# An antibody Fv against Gloeobacter Gsl3197

A tryptophan on one of its strands marked the binding site on Gsl3197, a protein from Gloeobacter, with an arginine two residues along and a helix nearby. Every structure and binding outcome described here was computed, not measured.

Target sequence: MQIETLVRGVFFDKATGQALISGTWVVQNKHTIQERRYVFVTDDERQFPAGLVEESAGFRTQIQLVALNLARDCDCSELWFRPI

Starting Fv, numbered sequentially along each chain: VH: EVQLVESGGGLVKPGGSLRLSCAASGFTFIIYDMSWVRQTPEKRLEWVATISYDGSKKYFPDSVQGRFTISRDNAKNSLYLQMNSLRAEDTAVYYCARLEMGFFSKALDSWGQGTTVTVSS VL: DIVMTQTPLSLSVTPGQPASISCKSSQSLLDQFGLNYLNWYLQKPGQSPQLLIYLASDRASGVPDRFSGSGSGTDFTLKISRVEAEDVGVYYCLQTLQYPYTFGGGTKVEIK

A model of the two together, with the target as the first chain:
Amino acid sequence: MQIETLVRGVFFDKATGQALISGTWVVQNKHTIQERRYVFVTDDERQFPAGLVEESAGFRTQIQLVALNLARDCDCSELWFRPI
Amino acid sequence: EVQLVESGGGLVKPGGSLRLSCAASGFTFIIYDMSWVRQTPEKRLEWVATISYDGSKKYFPDSVQGRFTISRDNAKNSLYLQMNSLRAEDTAVYYCARLEMGFFSKALDSWGQGTTVTVSS
Amino acid sequence: DIVMTQTPLSLSVTPGQPASISCKSSQSLLDQFGLNYLNWYLQKPGQSPQLLIYLASDRASGVPDRFSGSGSGTDFTLKISRVEAEDVGVYYCLQTLQYPYTFGGGTKVEIK
Repeated sequence: MQIETLVRGVFFDKATGQALISGTWVVQNKHTIQERRYVFVTDDERQFPAGLVEESAGFRTQIQLVALNLARDCDCSELWFRPI
Repeated sequence: EVQLVESGGGLVKPGGSLRLSCAASGFTFIIYDMSWVRQTPEKRLEWVATISYDGSKKYFPDSVQGRFTISRDNAKNSLYLQMNSLRAEDTAVYYCARLEMGFFSKALDSWGQGTTVTVSS
Repeated sequence: DIVMTQTPLSLSVTPGQPASISCKSSQSLLDQFGLNYLNWYLQKPGQSPQLLIYLASDRASGVPDRFSGSGSGTDFTLKISRVEAEDVGVYYCLQTLQYPYTFGGGTKVEIK
């Protein structure tokens, strides 16, 4: 498995300004199947996989999709991602 | 609804000082970077200052570096611009603007109505 | 500093006709993620500027779809497919790739 680091950032609850989850966006390449995928890896090493690099509409869109999924999980109305 | 309301403009002599204020409401102020932008009498727009959401980073163009200071009070949802050593070329309408940084946007997405600063002898 | 050059300086457009405004930057506005940090603003008479387009082509919330942005790198275009009376004012581009953030000189759009 190869990992390419893209950017570090924080998801915030947009309504409250509370910082919820810090982590790092990476591209993971599974050599055995040549699959490159965007993944958000939290500081406590949880993984939130997003789309394939070659099939996605772009990195920003993948961040927005993960934000929507995380908002459902935390019962937040909207999450906001800030790169740091 | 997002509201930004500037105040503190006025007439000042060259070499004088003014402090501008911006009161923010209708959004979560503490997650947004904030900027000041001025519009000259010739209608040119010039970026003047940016402060990060937590106040830790401040940025200025060379034209005002060392003369202007930017600050924020997140408890009061307020942004400030301290202008010292004012010059005639600082005459402008000064806008407070919200800098949206989320999802790599980097856009001044909400602007106040502006406050007028006139520097004249 | 990145110099932003807008053309034309003014436009006079018959209502319902298209309009096109150019903004050229002295350096590429493209980042490492393929994003172009080019914004478009409209300042209507007596009002403050309002955001129309960010990231070269994304419409801000509430902006009608007759406004579209295109371009990449150094050459950018704002198009209005059918100009309406409320579209009059001065249009500005802004680069936010790097400090100092710099505006174009403006393009005045009028109805004839």

That tryptophan, target W80, lay against heavy-chain I31, E100 and F103. Heavy-chain F103 also made a backbone hydrogen bond with target F81 and, together with heavy-chain F104, packed against the helix. Salt bridges joined heavy-chain D33 to target R82 and light-chain D58 to target R60. Each variant was built on and compared with the best design so far, called the reference.

## The strand arginine and its surroundings

The variant with heavy-chain D33->G and F103->V showed greatly reduced predicted binding. It gave no reliable pose, and the starting design remained the reference. Glycine could not make the salt bridge to target R82, and valine was probably too short to span the helix and strand as phenylalanine had. Either loss could have been responsible.

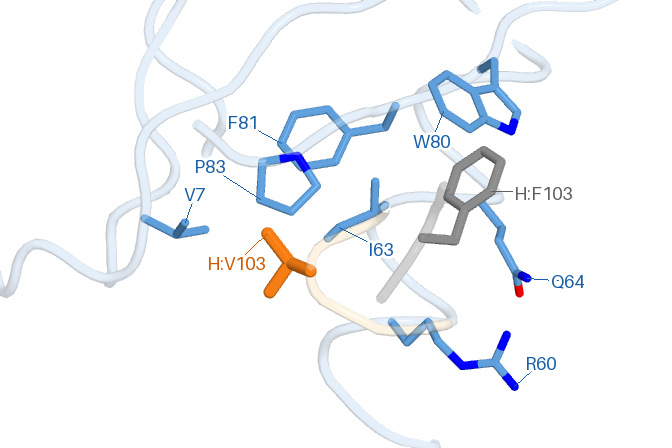
Heavy-chain F103->V laid onto the earlier pose near target I63, W80 and F81, with the old side chain gray, the new one orange and target residues blue. Dashes in these pictures mark polar contacts in a single prediction; some don't hold up in repeat predictions, and the text doesn't count them.

With heavy-chain D33->V and light-chain Y54->F, the modelled complex seemed far more loosely bound. Again no dependable pose emerged. The tyrosine had only grazed target R60, so removing the charge opposite target R82 was the likelier cause.

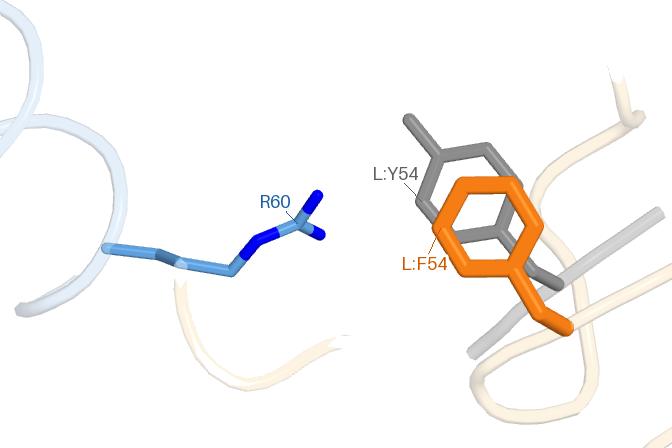
Light-chain Y54->F beside target R60.

For heavy-chain F103->V and S105->N, the prediction was much worse binding. The Fv could not be placed with confidence, even with heavy-chain D33 intact. The serine had hardly reached target R60, which pointed suspicion at the missing aromatic ring.

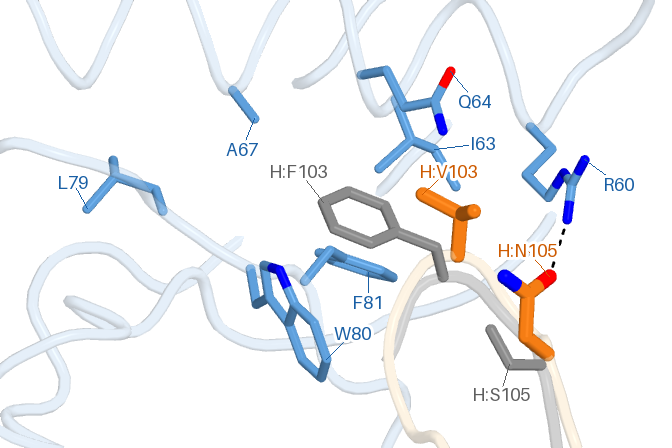
Heavy-chain F103->V and S105->N near target R60, I63, W80 and F81.

The predicted affinity of the heavy-chain D33->I and M101->W variant sank far below the reference. Both original residues had contacted target R82, and no trustworthy pose survived their replacement. Isoleucine offered the arginine no countercharge, and tryptophan may also have crowded it.

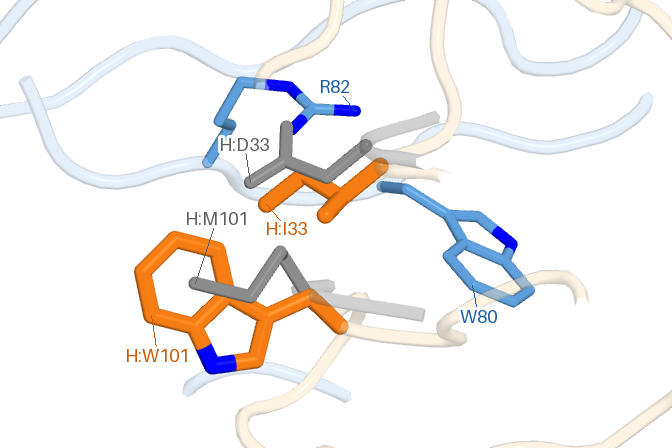
Heavy-chain M101->W and D33->I beside target W80 and R82.

The heavy-chain M101->V variant showed improved predicted binding and became the reference. Methionine had packed against target R82, whereas valine touched both R82 and W80, although heavy-chain F103 stopped packing against target R60. A compact, branched side chain plausibly fitted beside the strand better than a long, flexible one.

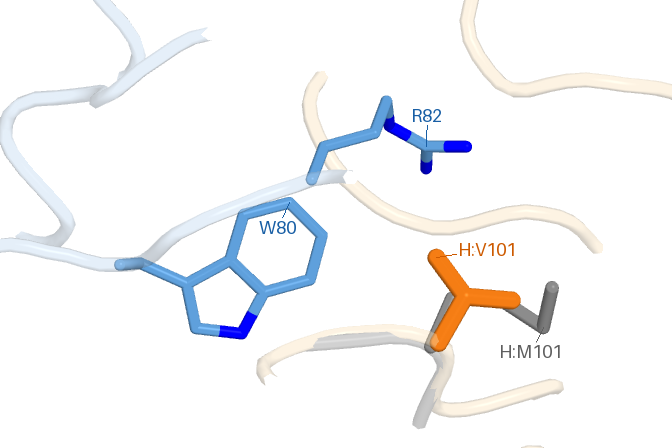
Heavy-chain M101->V beside target W80 and R82.

## The helix face

With heavy-chain S105->V and light-chain F33->W, the modelled complex seemed more tightly bound, and both swaps were carried forward. Valine brushed target R60, where serine had made no steady contact. Tryptophan kept target L6 and F59 but lost V7, and heavy-chain F104 let go of target F81. These contacts did not explain the gain or assign it to either swap.

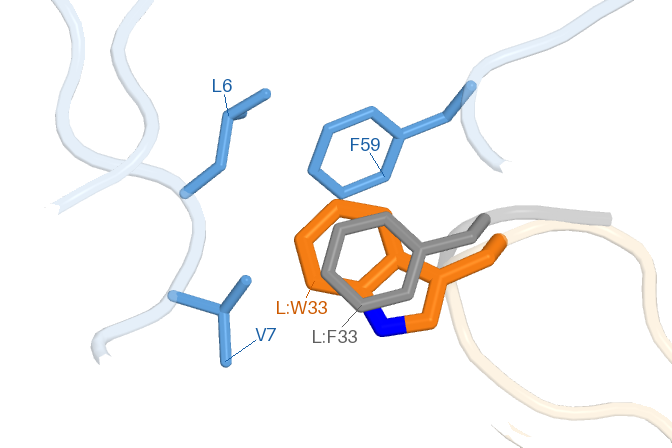
Light-chain F33->W beside target L6, V7 and F59.

Heavy-chain F103->M with F104->W was predicted to bind much worse. Methionine kept the backbone bond to target F81 but lost the packing on A67 and a backbone hydrogen bond to R60. Tryptophan traded target R60 for F81, and farther off, CDR-H1 lost contacts with target K14, G17 and W80. Moving the bulk from one position to the next may have shifted how the whole Fv sat.

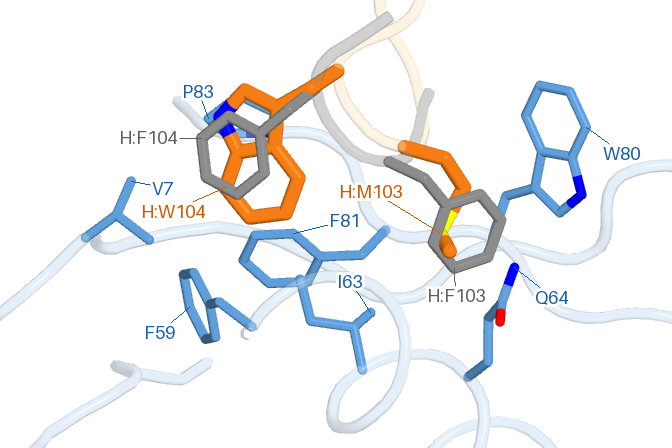
Heavy-chain F103->M and F104->W among target F59, I63, W80, F81 and P83.

The computed affinity of the light-chain W33->V and L55->E variant fell far below the reference. Valine still touched target L6 and F59, while glutamate replaced leucine's packing on target R60 with a salt bridge. Light-chain L35 shifted from target R60 to F59, and heavy-chain F104 picked up target W25 and F81. Since light-chain D58 had already supplied a countercharge, nonpolar cover for the arginine's stem may have been worth more than a second acid, though the valine could also have contributed.

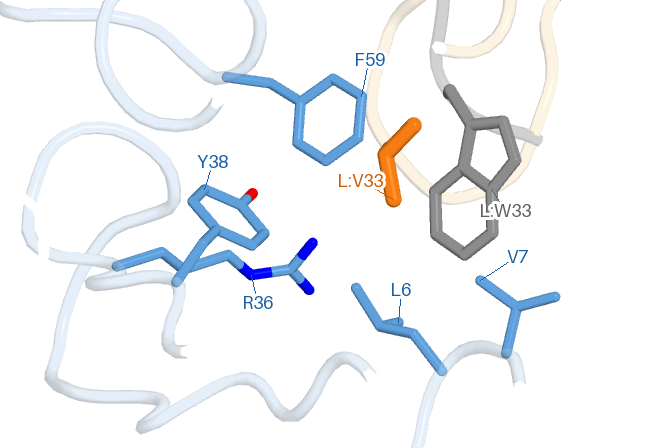
Light-chain W33->V near target L6, V7 and F59.

The variant with heavy-chain F104->M and light-chain W33->F showed improved predicted binding and took over as the reference. Methionine gave up target V7 but kept F59, R60, I63 and P83, while the restored phenylalanine held target L6 and F59 as tryptophan had. A flexible side chain may have settled more easily against the helix, but neither swap was tested alone.

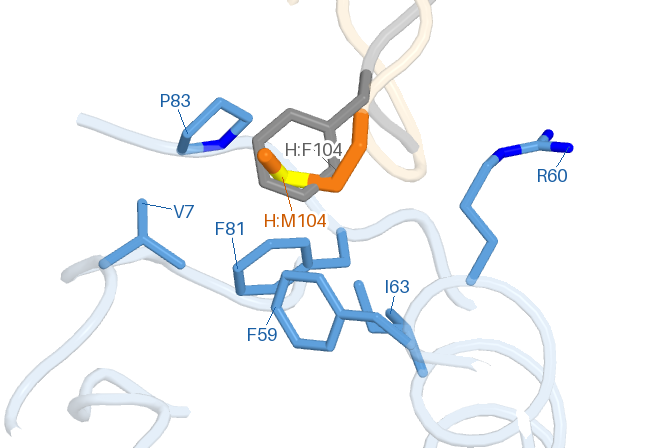
Heavy-chain F104->M among target F59, R60, I63 and P83.

## The rim of the site

With heavy-chain Y53->F and light-chain F33->N, the modelled complex seemed about as tightly bound, so the reference stood. Phenylalanine packed on target F12 and R82 just as tyrosine had, suggesting that the hydroxyl added little. Asparagine kept target F59 but lost L6, and heavy-chain I31 lost target F12. The light-chain position apparently did not require a ring.

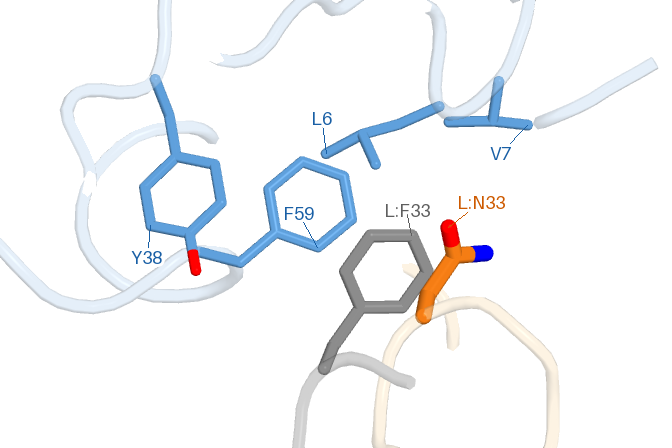
Light-chain F33->N near target L6 and F59.

For heavy-chain I30->D and V105->S, the prediction was far weaker binding. Aspartate lost isoleucine's packing on target G17, and serine lost valine's faint contact with target R60. Heavy-chain M104 also came away from target R60 and I63. The valine may have been supporting its neighbour against the helix, though the loss at the target's loop could equally have mattered.

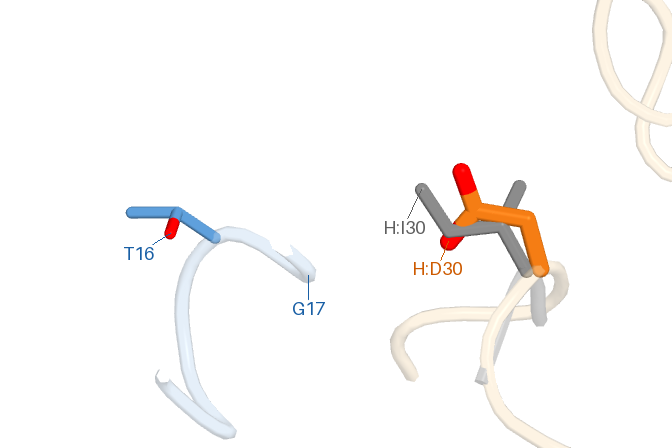
Heavy-chain I30->D beside target T16 and G17.

## Along the strand

The predicted affinity of the heavy-chain D33->L variant dropped far below the reference. This single swap was enough to leave no credible pose. Leucine is close to aspartate in size but cannot pair with target R82. Together with the glycine, valine and isoleucine variants, it argued that the salt bridge anchored the interface.

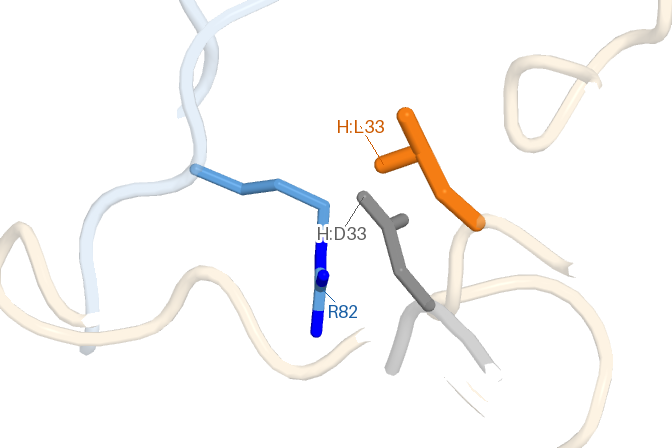
Heavy-chain D33->L beside target R82.

The variant with heavy-chain V101->L and F103->Y showed greatly reduced predicted binding. Leucine left target W80 and R82 for P83. Tyrosine gained a hydrogen bond to the backbone of target L79 but lost A67. Heavy-chain I31 also lost its backbone hydrogen bond to target R82, and heavy-chain M104 its packing on target R60. Either the longer leucine or a hydroxyl in a largely nonpolar pocket could have disturbed the fit.

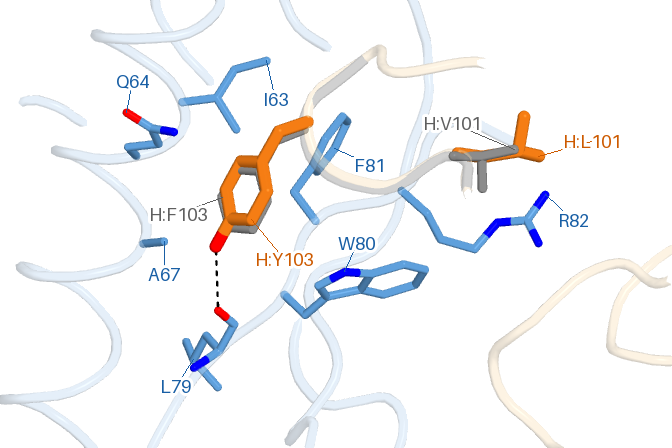
Heavy-chain F103->Y and V101->L near target A67, L79, W80 and R82.

With heavy-chain E100->D and G102->I, the modelled complex seemed just as tightly bound, and neither swap was kept. The shorter aspartate lost glutamate's hydrogen bond and packing with target W80. Isoleucine packed on target F12 and W80, where glycine had only skimmed the strand. That gain may have offset the losses, which extended to the contacts of heavy-chain T28, Y32 and Y53 with target K14, W80 and F12, respectively.

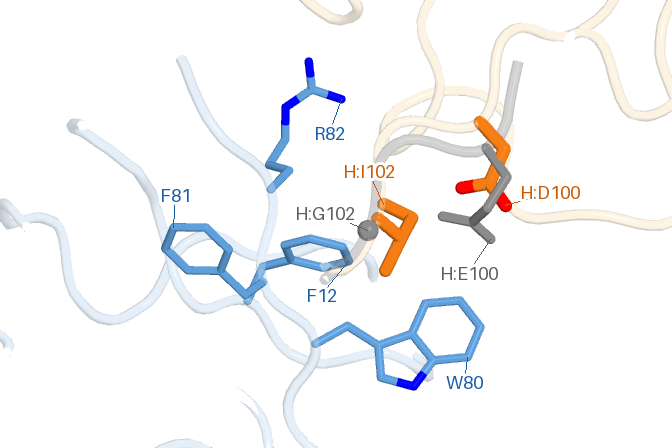
Heavy-chain G102->I and E100->D near target F12, W80, F81 and R82.

## The aromatic contacts

Heavy-chain I30->H with F103->W was predicted to bind better, and this variant became the reference. Histidine kept the packing on target G17 and added a hydrogen bond to its backbone. Tryptophan preserved every contact of the phenylalanine, including target A67, which methionine and tyrosine had both lost, and reached target L79 as well. The larger ring probably filled the space between helix and strand more completely, although either swap could have supplied the gain.

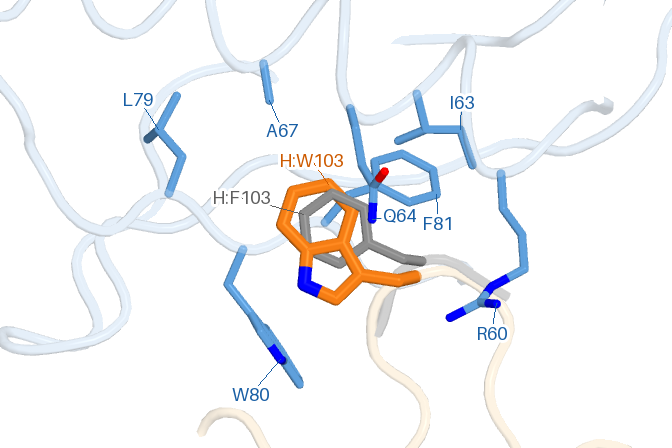
Heavy-chain F103->W among target I63, Q64, A67, L79, W80 and F81.

The computed affinity of the variant with heavy-chain Y32->Q and light-chain F33->W sank far below the reference. No confident placement was found. The tyrosine had packed on target W80, and the phenylalanine on target L6 and F59. Because an earlier reference had accommodated this same light-chain tryptophan, losing the ring against target W80 was the more plausible cause.

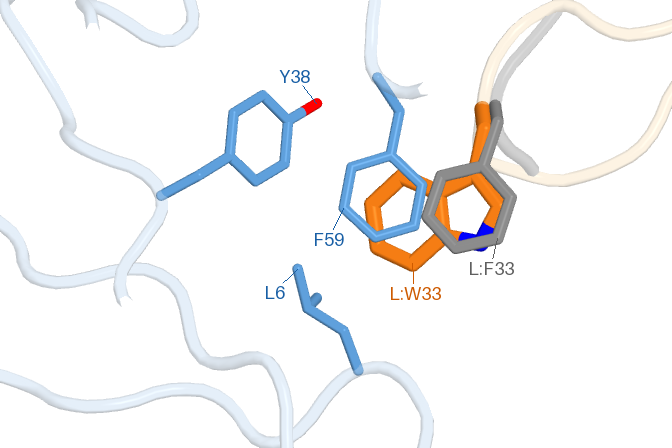
Light-chain F33->W near target L6, Y38 and F59.

The variant with heavy-chain Y53->A and W103->V showed greatly reduced predicted binding. Like the earlier variants with valine at this position, it had no reliable pose. Alanine removed the ring that had covered target F12 and R82, and valine could hardly replace tryptophan between helix and strand. Both losses may have counted.

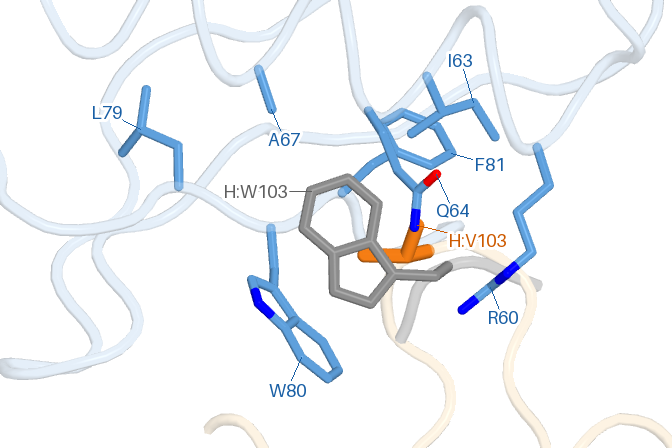
Heavy-chain W103->V near target I63, A67, L79, W80 and F81.

## What the target asks of a binder

The best design carried heavy-chain I30->H, M101->V, F103->W, F104->M and S105->V, with the light chain back at its starting sequence. It was predicted to bind far better than the starting Fv, through a confidently modelled interface.

Final sequences: VH: EVQLVESGGGLVKPGGSLRLSCAASGFTFHIYDMSWVRQTPEKRLEWVATISYDGSKKYFPDSVQGRFTISRDNAKNSLYLQMNSLRAEDTAVYYCARLEVGWMVKALDSWGQGTTVTVSS VL: DIVMTQTPLSLSVTPGQPASISCKSSQSLLDQFGLNYLNWYLQKPGQSPQLLIYLASDRASGVPDRFSGSGSGTDFTLKISRVEAEDVGVYYCLQTLQYPYTFGGGTKVEIK

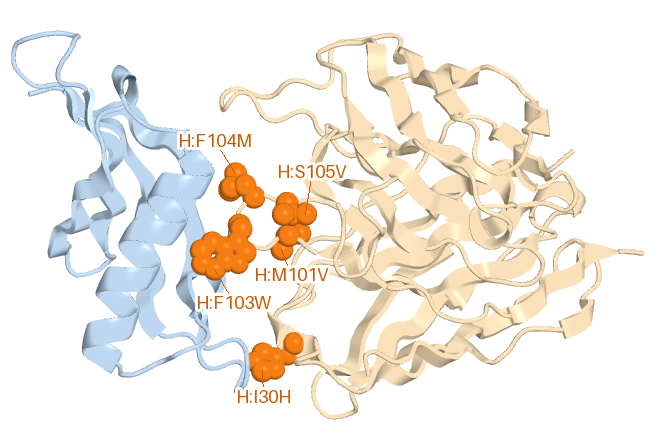
The final complex, with the target pale blue, the binder pale orange and side chains that differ from the start as orange spheres.

The predictions favored an aspartate at heavy-chain 33 to pair with target R82, and a large aromatic, tryptophan or phenylalanine, at heavy-chain 103. That residue reached from target I63 and A67 to W80 while its backbone bonded to F81. Beside it, they favored a compact valine at heavy-chain 101, the clearest individual gain. Evidence from paired swaps also supported methionine and valine at heavy-chain 104 and 105 by the helix, histidine at heavy-chain 30 by target G17, and rings at heavy-chain 32 and 53.

Target R60 appeared well served by the charge of light-chain D58 and the nonpolar packing of light-chain L35 and L55. Light-chain 33 seemed more forgiving, accepting phenylalanine, tryptophan or asparagine in some combinations.

The predictions argued most firmly against a nonpolar residue at heavy-chain 33. With less certainty, they also disfavored valine, methionine or tyrosine at heavy-chain 103, larger side chains at heavy-chain 101, tryptophan at heavy-chain 104, and acids at heavy-chain 30 or light-chain 55. New salt bridges and hydrogen bonds did not rescue variants that also lost packing.